A surface made largely of polar and charged loops offers a binder little to bury. The site on this target, the guanosine-3',5'-bis(diphosphate) 3'-pyrophosphohydrolase MESH1, is rich in threonines, acids and lysines, so any group placed against it has to compete with water. The binder was a helical minibinder of 66 residues.

Target sequence: MSSDAALILEAANFAAEKHKQQRRKDPEKTPYINHPLGVARILSHEGGITDTAVLQAALLHDTVEDTNTTFEEIELHFGQDVRNIVEEVTDDKTLPKMERKRLQMEHAPHCSQKAKLVKLADKLYNLRDLKRCTPEGWSEQRVQEYFQWASEVVKGLRGTNSILEGKLDHMFMDQGIAV

Starting binder sequence: QSKEEEFREVAEMSREYLKRPEELGFDEDDVEDMELYINIFERYEKTGDRGLFERLERFALRIKGD

This is the structural model for those sequences.
């Protein structure tokens, strides 16, 4: 049986290979791998999460969505628990963006607790990244709309991790959004 | 026309559009979608993976509609 550290490194290596050509939308075009690493770090460092399946799922959470990775190969390499979490947090990119955003709000209250953890950390990372460095071409209004949408998704995730929820609430209140 | 031929046509169309996407009115999200489609198609050609086939089937309609 591999150690927890080895399991985490295997997921990180897999994600790094799958995202190697992908970049964030910030002006610096940051390597995409920084995002899943940051999400997993939020879970462990800030959220107190030690469950390796949750941490591996966070590392892998965009591989199927953004690359040619399949859920079957996630299951083969990382097991059914990780595959199930990744599946719950993967948007269907064949749908228009606005429909995907609506479905995130609709599905948030109904996903597993493990998936809710990944979703909370993902929102926290993205909101922080948005404040740090606004994407090219985004207006202040678009930033505000993103925060408002994220607050609606987070409403469905409540009752999952009080520390991460509190940090998100501070960001929403700083942006003028009632929590 | 078989589905595989349709998928290949969409991939070739996408490669052509990616040469000068700004001139054709494609934004960064459109470019990402076309690049993703091509990557999925190329892996499907090598593997015949059924999950990738199903993803291509739905995705091809969206790419052609753009």
């Amino acid at each position: 049986m591999s150690s927890d550290a080895a399991l985490i490194l295997e997921a990180a290596n897999f994600a790094a290979e799958k995202h190697k050509q992908q970049r964030r939308k910030d002006p610096e075009k940051t390597p995409y791998i920084n995002h899943p690493l940051g999400v997993a770090r939020i879970l462990s460092h800030e959220g107190g999460i030690t469950d390796t399946a949750v941490l591996q799922a966070a590392l892998l959470h965009d591989t199927v969505e953004d690359t040619n990775t399949t859920f079957e190969e996630i299951e083969l390499h990382f097991g059914q628990d990780v595959r199930n979490i990744v599946e719950e947090v993967t948007d269907d990119k064949t749908l228009p963006k606005m429909e995907r955003k609506r479905l995130q709000m609709e599905h948030a209250p109904h996903c597993s607790q493990k998936a809710k953890l990944v979703k909370l950390a993902d929102k926290l990372y993205n909101l922080r990244d948005l404040k740090r460095c606004t994407p090219e071409g985004w207006s202040e209004q678009r930033v505000q709309e993103y925060f408002q949408w994220a607050s609606e998704v987070v409403k469905g995730l409540r009752g999952t991790n009080s520390i991460l929820e509190g940090k998100l609430d501070h960001m929403f209140m700083d942006q003028g959004i009632a929590v | 026309q078989s589905k595989e031929e349709e998928f290949r046509e969409v991939a070739e169309m996408s490669r052509e559009y990616l040469k000068r996407p700004e001139e054709l009115g494609f934004d960064e999200d459109d470019v990402e979608d076309m690049e993703l489609y091509i990557n999925i198609f190329e892996r499907y050609e090598k593997t015949g993976d059924r999950g990738l086939f199903e993803r291509l089937e739905r995705f091809a309609l969206r790419i052609k509609g753009d």

In the starting model, the binder's second and third helices faced the target's V64–T70 and D92–P96 loops. Each candidate carried one substitution and was compared with the working design, meaning the best sequence up to that point. All structures were predicted by computer, and all outcomes came from scoring their interfaces, with nothing measured.

## Candidate 1: R55Q

R55Q scored far below the starting design. From helix 3, the binder's R55 had hydrogen-bonded to the backbone of target V64, E65 and T67. With glutamine there, the binder could not be placed reliably on the target. Arginine's broad guanidinium group can donate to several carbonyls at once, and the shorter, neutral amide probably could not span the loop in the same way.

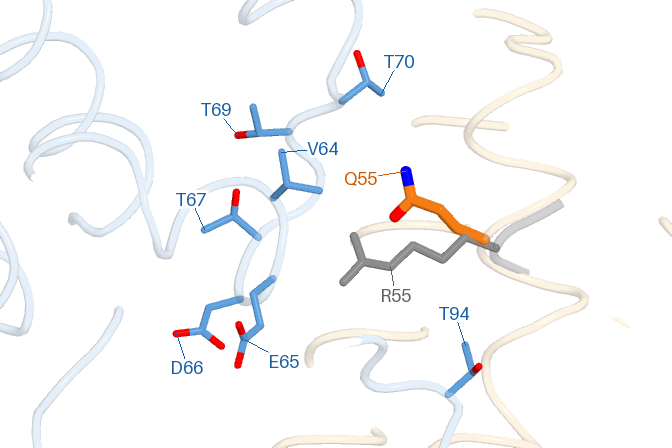
R55Q, with the variant laid onto the earlier design's pose, showing the old side chain in gray, the new one in orange and target residues including V64, E65 and T67 in blue. The close-ups each come from a single predicted structure, whose polar contacts are dashed; some don't hold up in repeat predictions, and the text doesn't count them.

## Candidate 2: G51E

With G51E, the modelled interface improved greatly. The glycine in helix 3 had made no consistent contact, whereas the glutamate lay against target T70 and F71 and hydrogen-bonded to the backbone of F71 and E72. Those residues begin a target helix, where exposed backbone NH groups typically welcome a carboxylate. This apparently outweighed both the nearby negative charge of target E72 and the loss of the bond from binder R55 to target E65. G51E entered the working design.

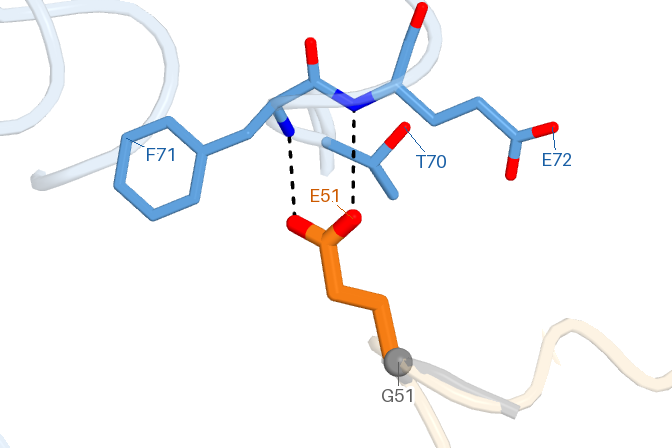
G51E beside target T70, F71 and E72.

## Candidate 3: D49S

D49S was superior by the score and was carried forward. The aspartate, in a binder loop, had sat near the like-charged target E72, while the serine only grazed target T70. Relief of repulsion is the likely reason, especially with binder E51 now in the same area. Elsewhere, binder R55 regained its bond to the backbone of target E65, and binder L36 lost contact with target D66.

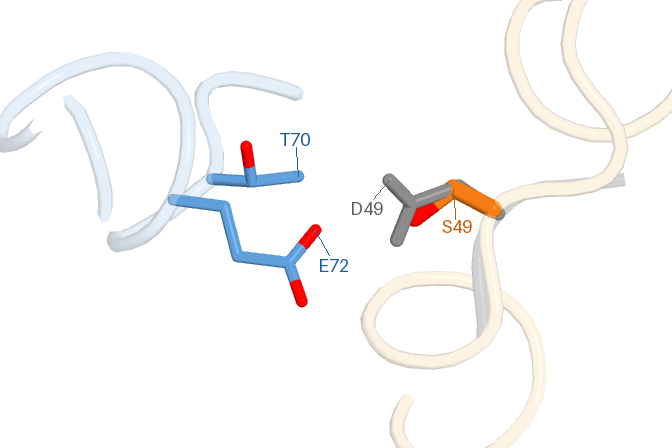
D49S with target T70 and E72.

## Candidate 4: F59L

The modelled interface deteriorated sharply with F59L. Both phenylalanine and leucine at this helix 3 position rested against target T94, so the contacts alone did not explain the drop. The larger, flat ring may have filled the space between helix and loop more completely.

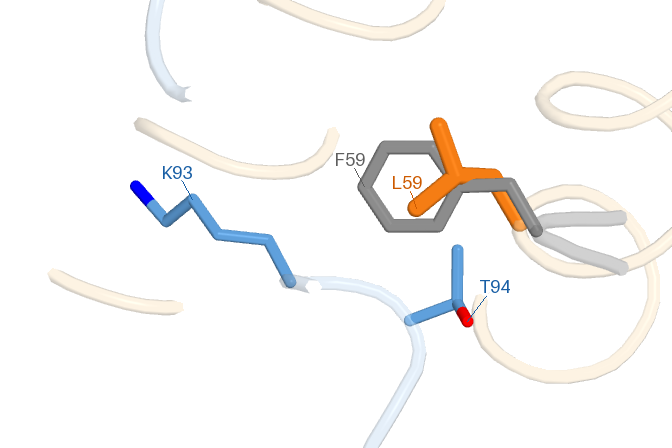
F59L next to target K93 and T94.

## Candidate 5: D33E

D33E scored below the working design. The aspartate on helix 2 had brushed target K93, and the glutamate kept no stable contact at all. Lengthening the acid thus produced no salt bridge with the lysine, and may only have added flexibility to a charge that had no firm partner.

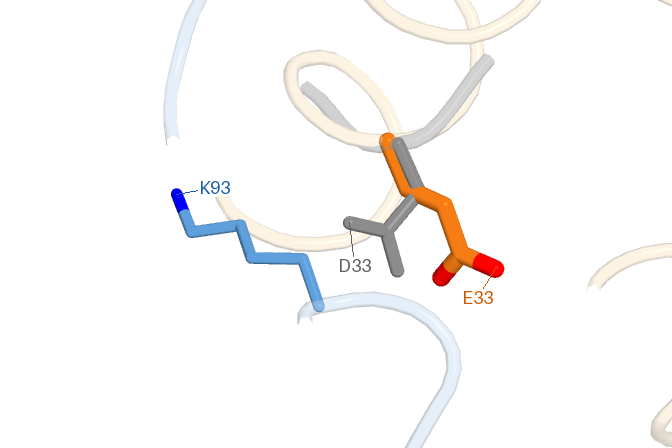
D33E and target K93.

## Candidate 6: R62F

By the score, R62F was far inferior. Near the end of helix 3, the arginine had hydrogen-bonded to the backbone of target K93 and L95 while lying against T94. Phenylalanine preserved the T94 contact, but its ring cannot donate such bonds. They seem to have mattered more than removing a positive charge near target R100 or restoring the contact between binder L36 and target D66.

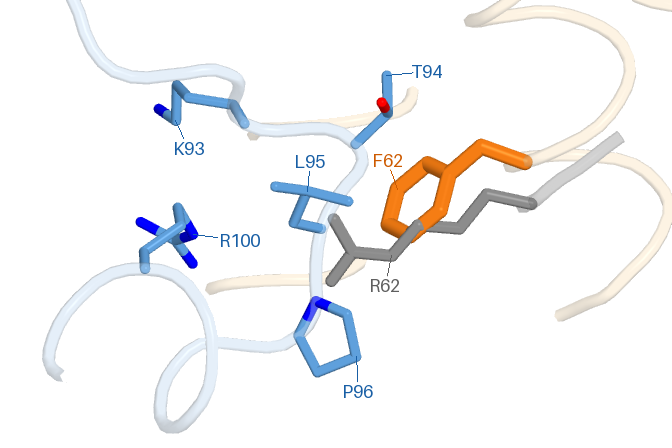
R62F among target K93, T94, L95, P96 and R100.

## Candidate 7: D29L

D29L scored about level with the working design and was not adopted. On helix 2, the aspartate had formed salt bridges with target K25 and K97, while leucine found no lasting partner. Binder E28 exchanged its salt bridge with target K29 for contact with P96 and a bond to the K97 backbone, and binder R55 lost its bond to target E65. Exposed salt bridges often contribute little in water, which may explain why these were dispensable.

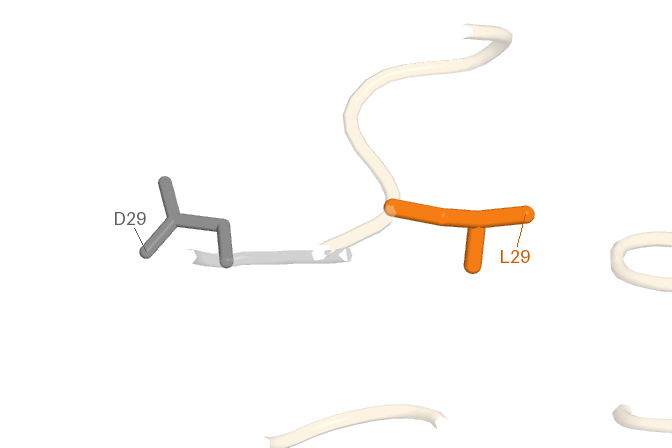
D29L, with the old binder laid onto the new pose and no target residue near enough to be drawn.

## Candidate 8: L36Y

L36Y fell far below the working design in score. The leucine, midway along helix 2, had nestled against target T67, and the tyrosine variant gave no trustworthy arrangement of the complex. A plausible reading is that the space beside this loop was too tight for a long aromatic side chain.

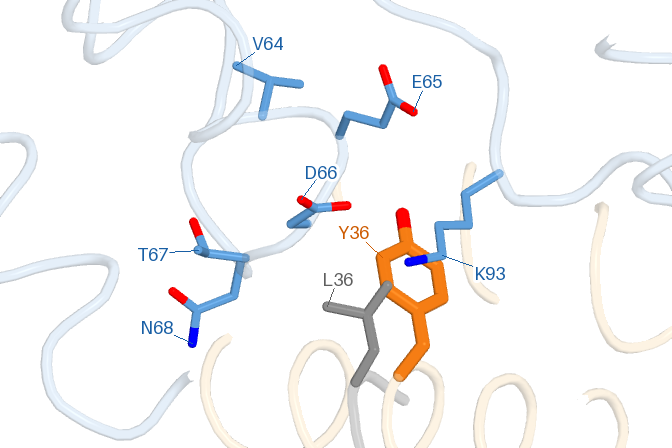
L36Y with the target's V64–N68 stretch and K93.

## Candidate 9: F59I

F59I made the modelled interface much worse. Where phenylalanine had sat firmly on target T94, isoleucine hardly reached it. Binder R55 also switched a backbone bond from target E65 to T69, and binder E28 gained contact with target K25. Together with the leucine result, this suggested that hydrophobicity was not enough at position 59 without the ring's size and shape.

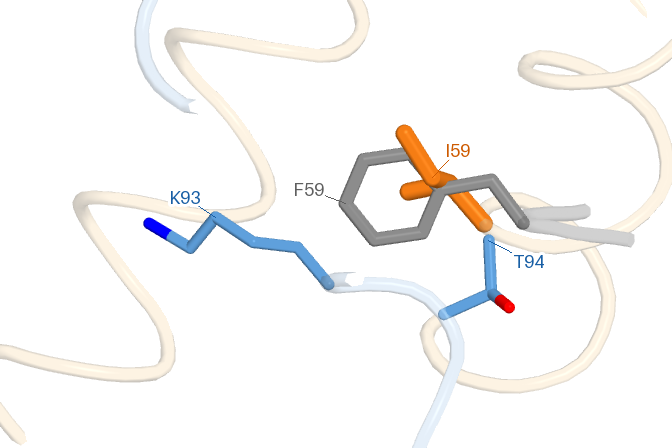
F59I beside target K93 and T94.

## Candidate 10: F59N

F59N was also far inferior by the score. Asparagine made only glancing contact with target T94, and binder R55 again traded target E65 for T69. A polar amide might seem a fair partner for threonine, but no hydrogen bond to it appeared. Every replacement for F59 was smaller and nonaromatic, which pointed to the missing ring as the common cause.

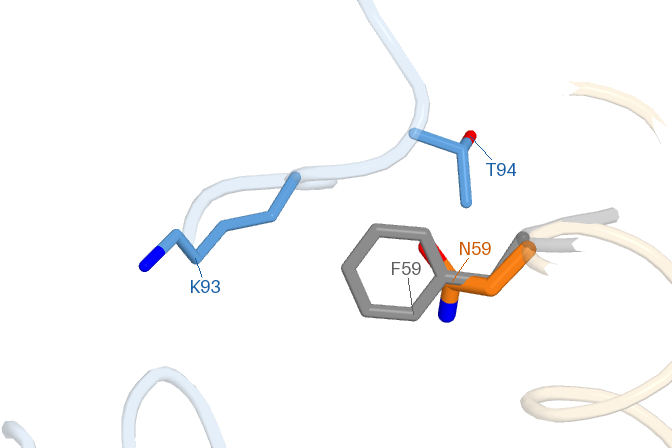
F59N with target K93 and T94.

## Candidate 11: R43N

A large deterioration of the modelled interface followed R43N. The arginine on helix 2 had lain against target N68, bonded to its backbone and formed a salt bridge with target E73. Asparagine retained both kinds of contact with N68 but lost the salt bridge. The long reach to E73 therefore appeared valuable, even though it came with a positive charge near target K18.

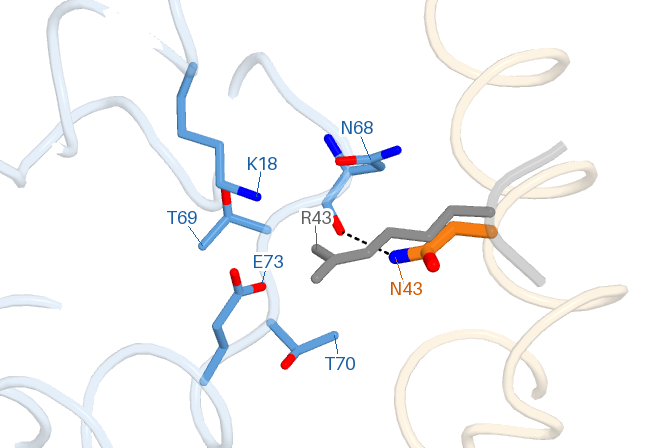
R43N with target residues including K18, N68 and E73.

## Candidate 12: L36T

L36T scored far below the working design. Leucine's close contact with target T67 gave way to faint contacts with E65, D66 and T67. Binder R58 lost its salt bridge to target D92, binder D33 gained one to target K93, and binder R55 shifted a bond from target E65 to T69. Threonine was probably too short and polar for a space where tyrosine had seemed too bulky.

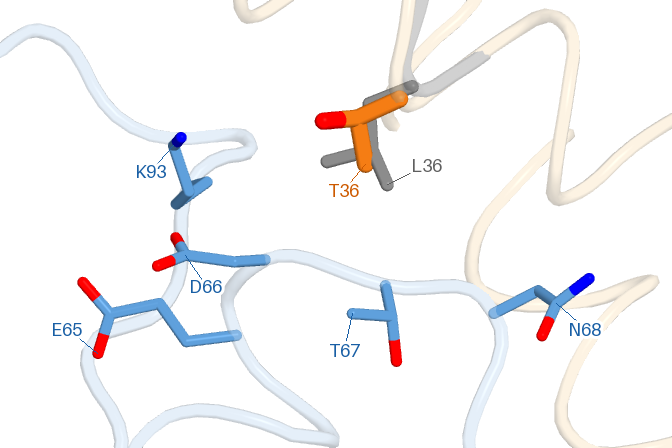
L36T beside target E65, D66, T67, N68 and K93.

## Candidate 13: D29Y

The score was essentially unchanged by D29Y, so the working design kept its aspartate. In place of the salt bridges to target K25 and K97, tyrosine leaned on target K25 and R142 and hydrogen-bonded to the latter. The bond from binder R55 to target E65 was lost. With acidic, aliphatic and aromatic residues all scoring alike, position 29 looked tolerant.

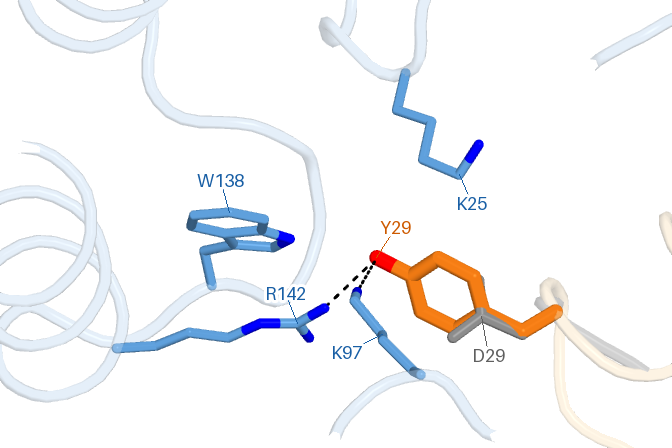
D29Y among target K25, K97, W138 and R142.

## Candidate 14: D33V

D33V scored above the working design and was retained alongside G51E and D49S. Valine, like aspartate, only skimmed target K93, so the changes in contact lay elsewhere. Binder E28 moved its salt bridge from target K29 to K25, binder D29 paired with target R100 instead of K25 and K97, and binder R55 added a bond to the backbone of target T69. Removing a charge from this acidic stretch of helix 2, which D33E had not done, may have let the neighbouring residues settle more favorably.

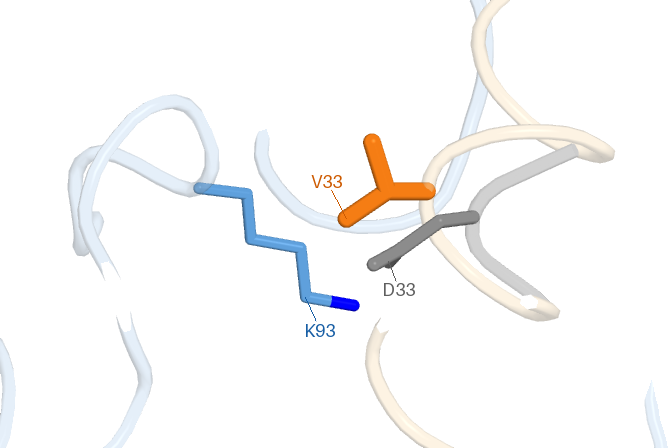
D33V and target K93.

## Candidate 15: N39W

With N39W, the modelled interface deteriorated severely. The asparagine on helix 2 had made a backbone hydrogen bond with target N68. Tryptophan instead met target P96 and E99, across the site, and binder R58 lost its salt bridge to target D92 and its hydrogen bond to T94. Such different partners suggest that the bulky indole displaced the binder from its earlier position.

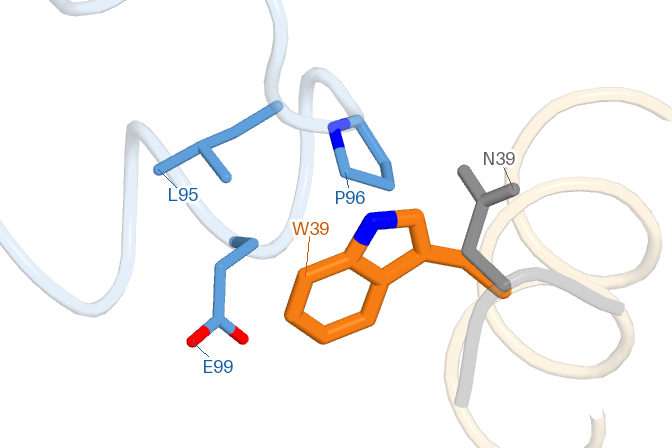
N39W, with the old binder laid onto the new pose, near target L95, P96 and E99.

## Candidate 16: R43E

R43E was inferior by the score. Glutamate still lay against target N68 but had neither arginine's bond to that backbone nor its salt bridge with target E73. Binder N39 also lost its bond to N68, while binder L36 regained contact with target D66. As with R43N, losing the E73 pairing was a likely cost. The contacts did not explain why charge reversal brought the milder drop, though the two candidates were compared with different working designs.

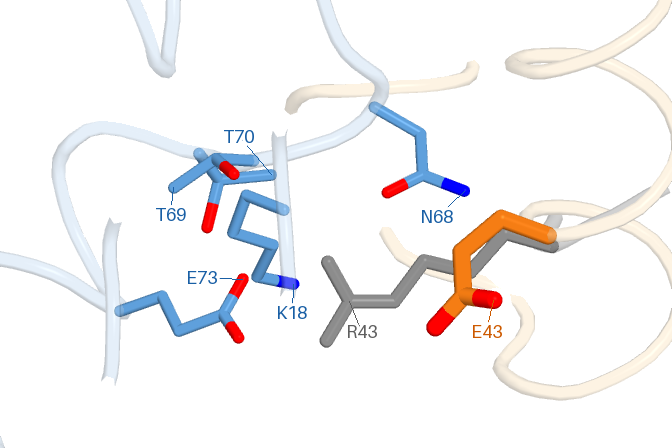
R43E with target K18, N68, T69, T70 and E73.

## Candidate 17: N39S

N39S scored far below the working design. The asparagine's backbone bond with target N68 could not be followed into the variant, whose placement on the target was too uncertain. Since both a smaller and a much larger residue fared badly, asparagine's size and polarity may have helped seat helix 2, although that bond alone did not show how.

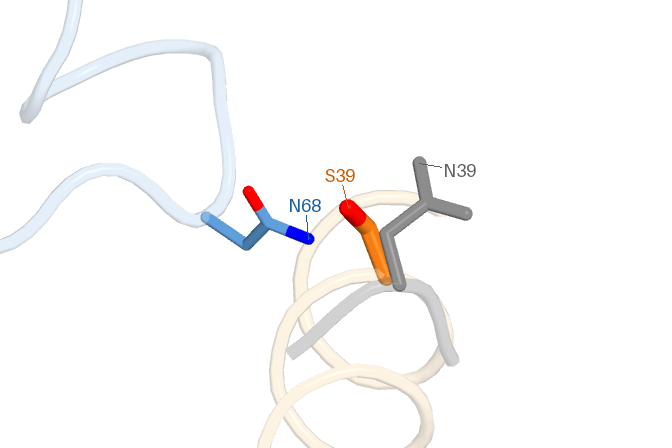
N39S, with the variant laid onto the earlier design's pose, beside target N68.

## The best design and what the predictions favor

Candidate 14, carrying D33V, D49S and G51E, ranked highest. It scored far above the starting design, and its interface was predicted with confidence.

Final binder sequence: QSKEEEFREVAEMSREYLKRPEELGFDEDDVEVMELYINIFERYEKTGSRELFERLERFALRIKGD

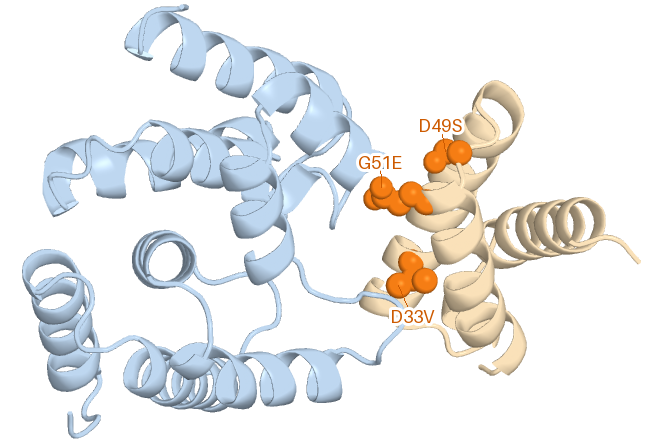
The whole final complex, with the target in pale blue, the binder in pale orange and the side chains that differ from the start as orange spheres.

The predictions favor a binder that reaches the target's exposed backbone with long, charged side chains. On helix 3, that means arginine at 55 for the target's V64–T69 stretch, arginine at 62 for target K93 and L95, and glutamate at 51 for target F71 and E72. On helix 2, they favor arginine at 43, linking target N68 and E73, with asparagine at 39 beside it. Closely fitted nonpolar residues complete the interface: leucine at 36 against target T67 and phenylalanine at 59 against target K93 and T94. Binder E28, E32, I40, L52 and R58 also make modelled contacts but were never varied.

At the margins, the predictions prefer neutral serine at 49 and valine at 33 to acids, while position 29 accepts quite different side chains. They argue against replacing the arginines at 43, 55 and 62, removing the ring at 59, or moving to either smaller or bulkier residues at 36 and 39.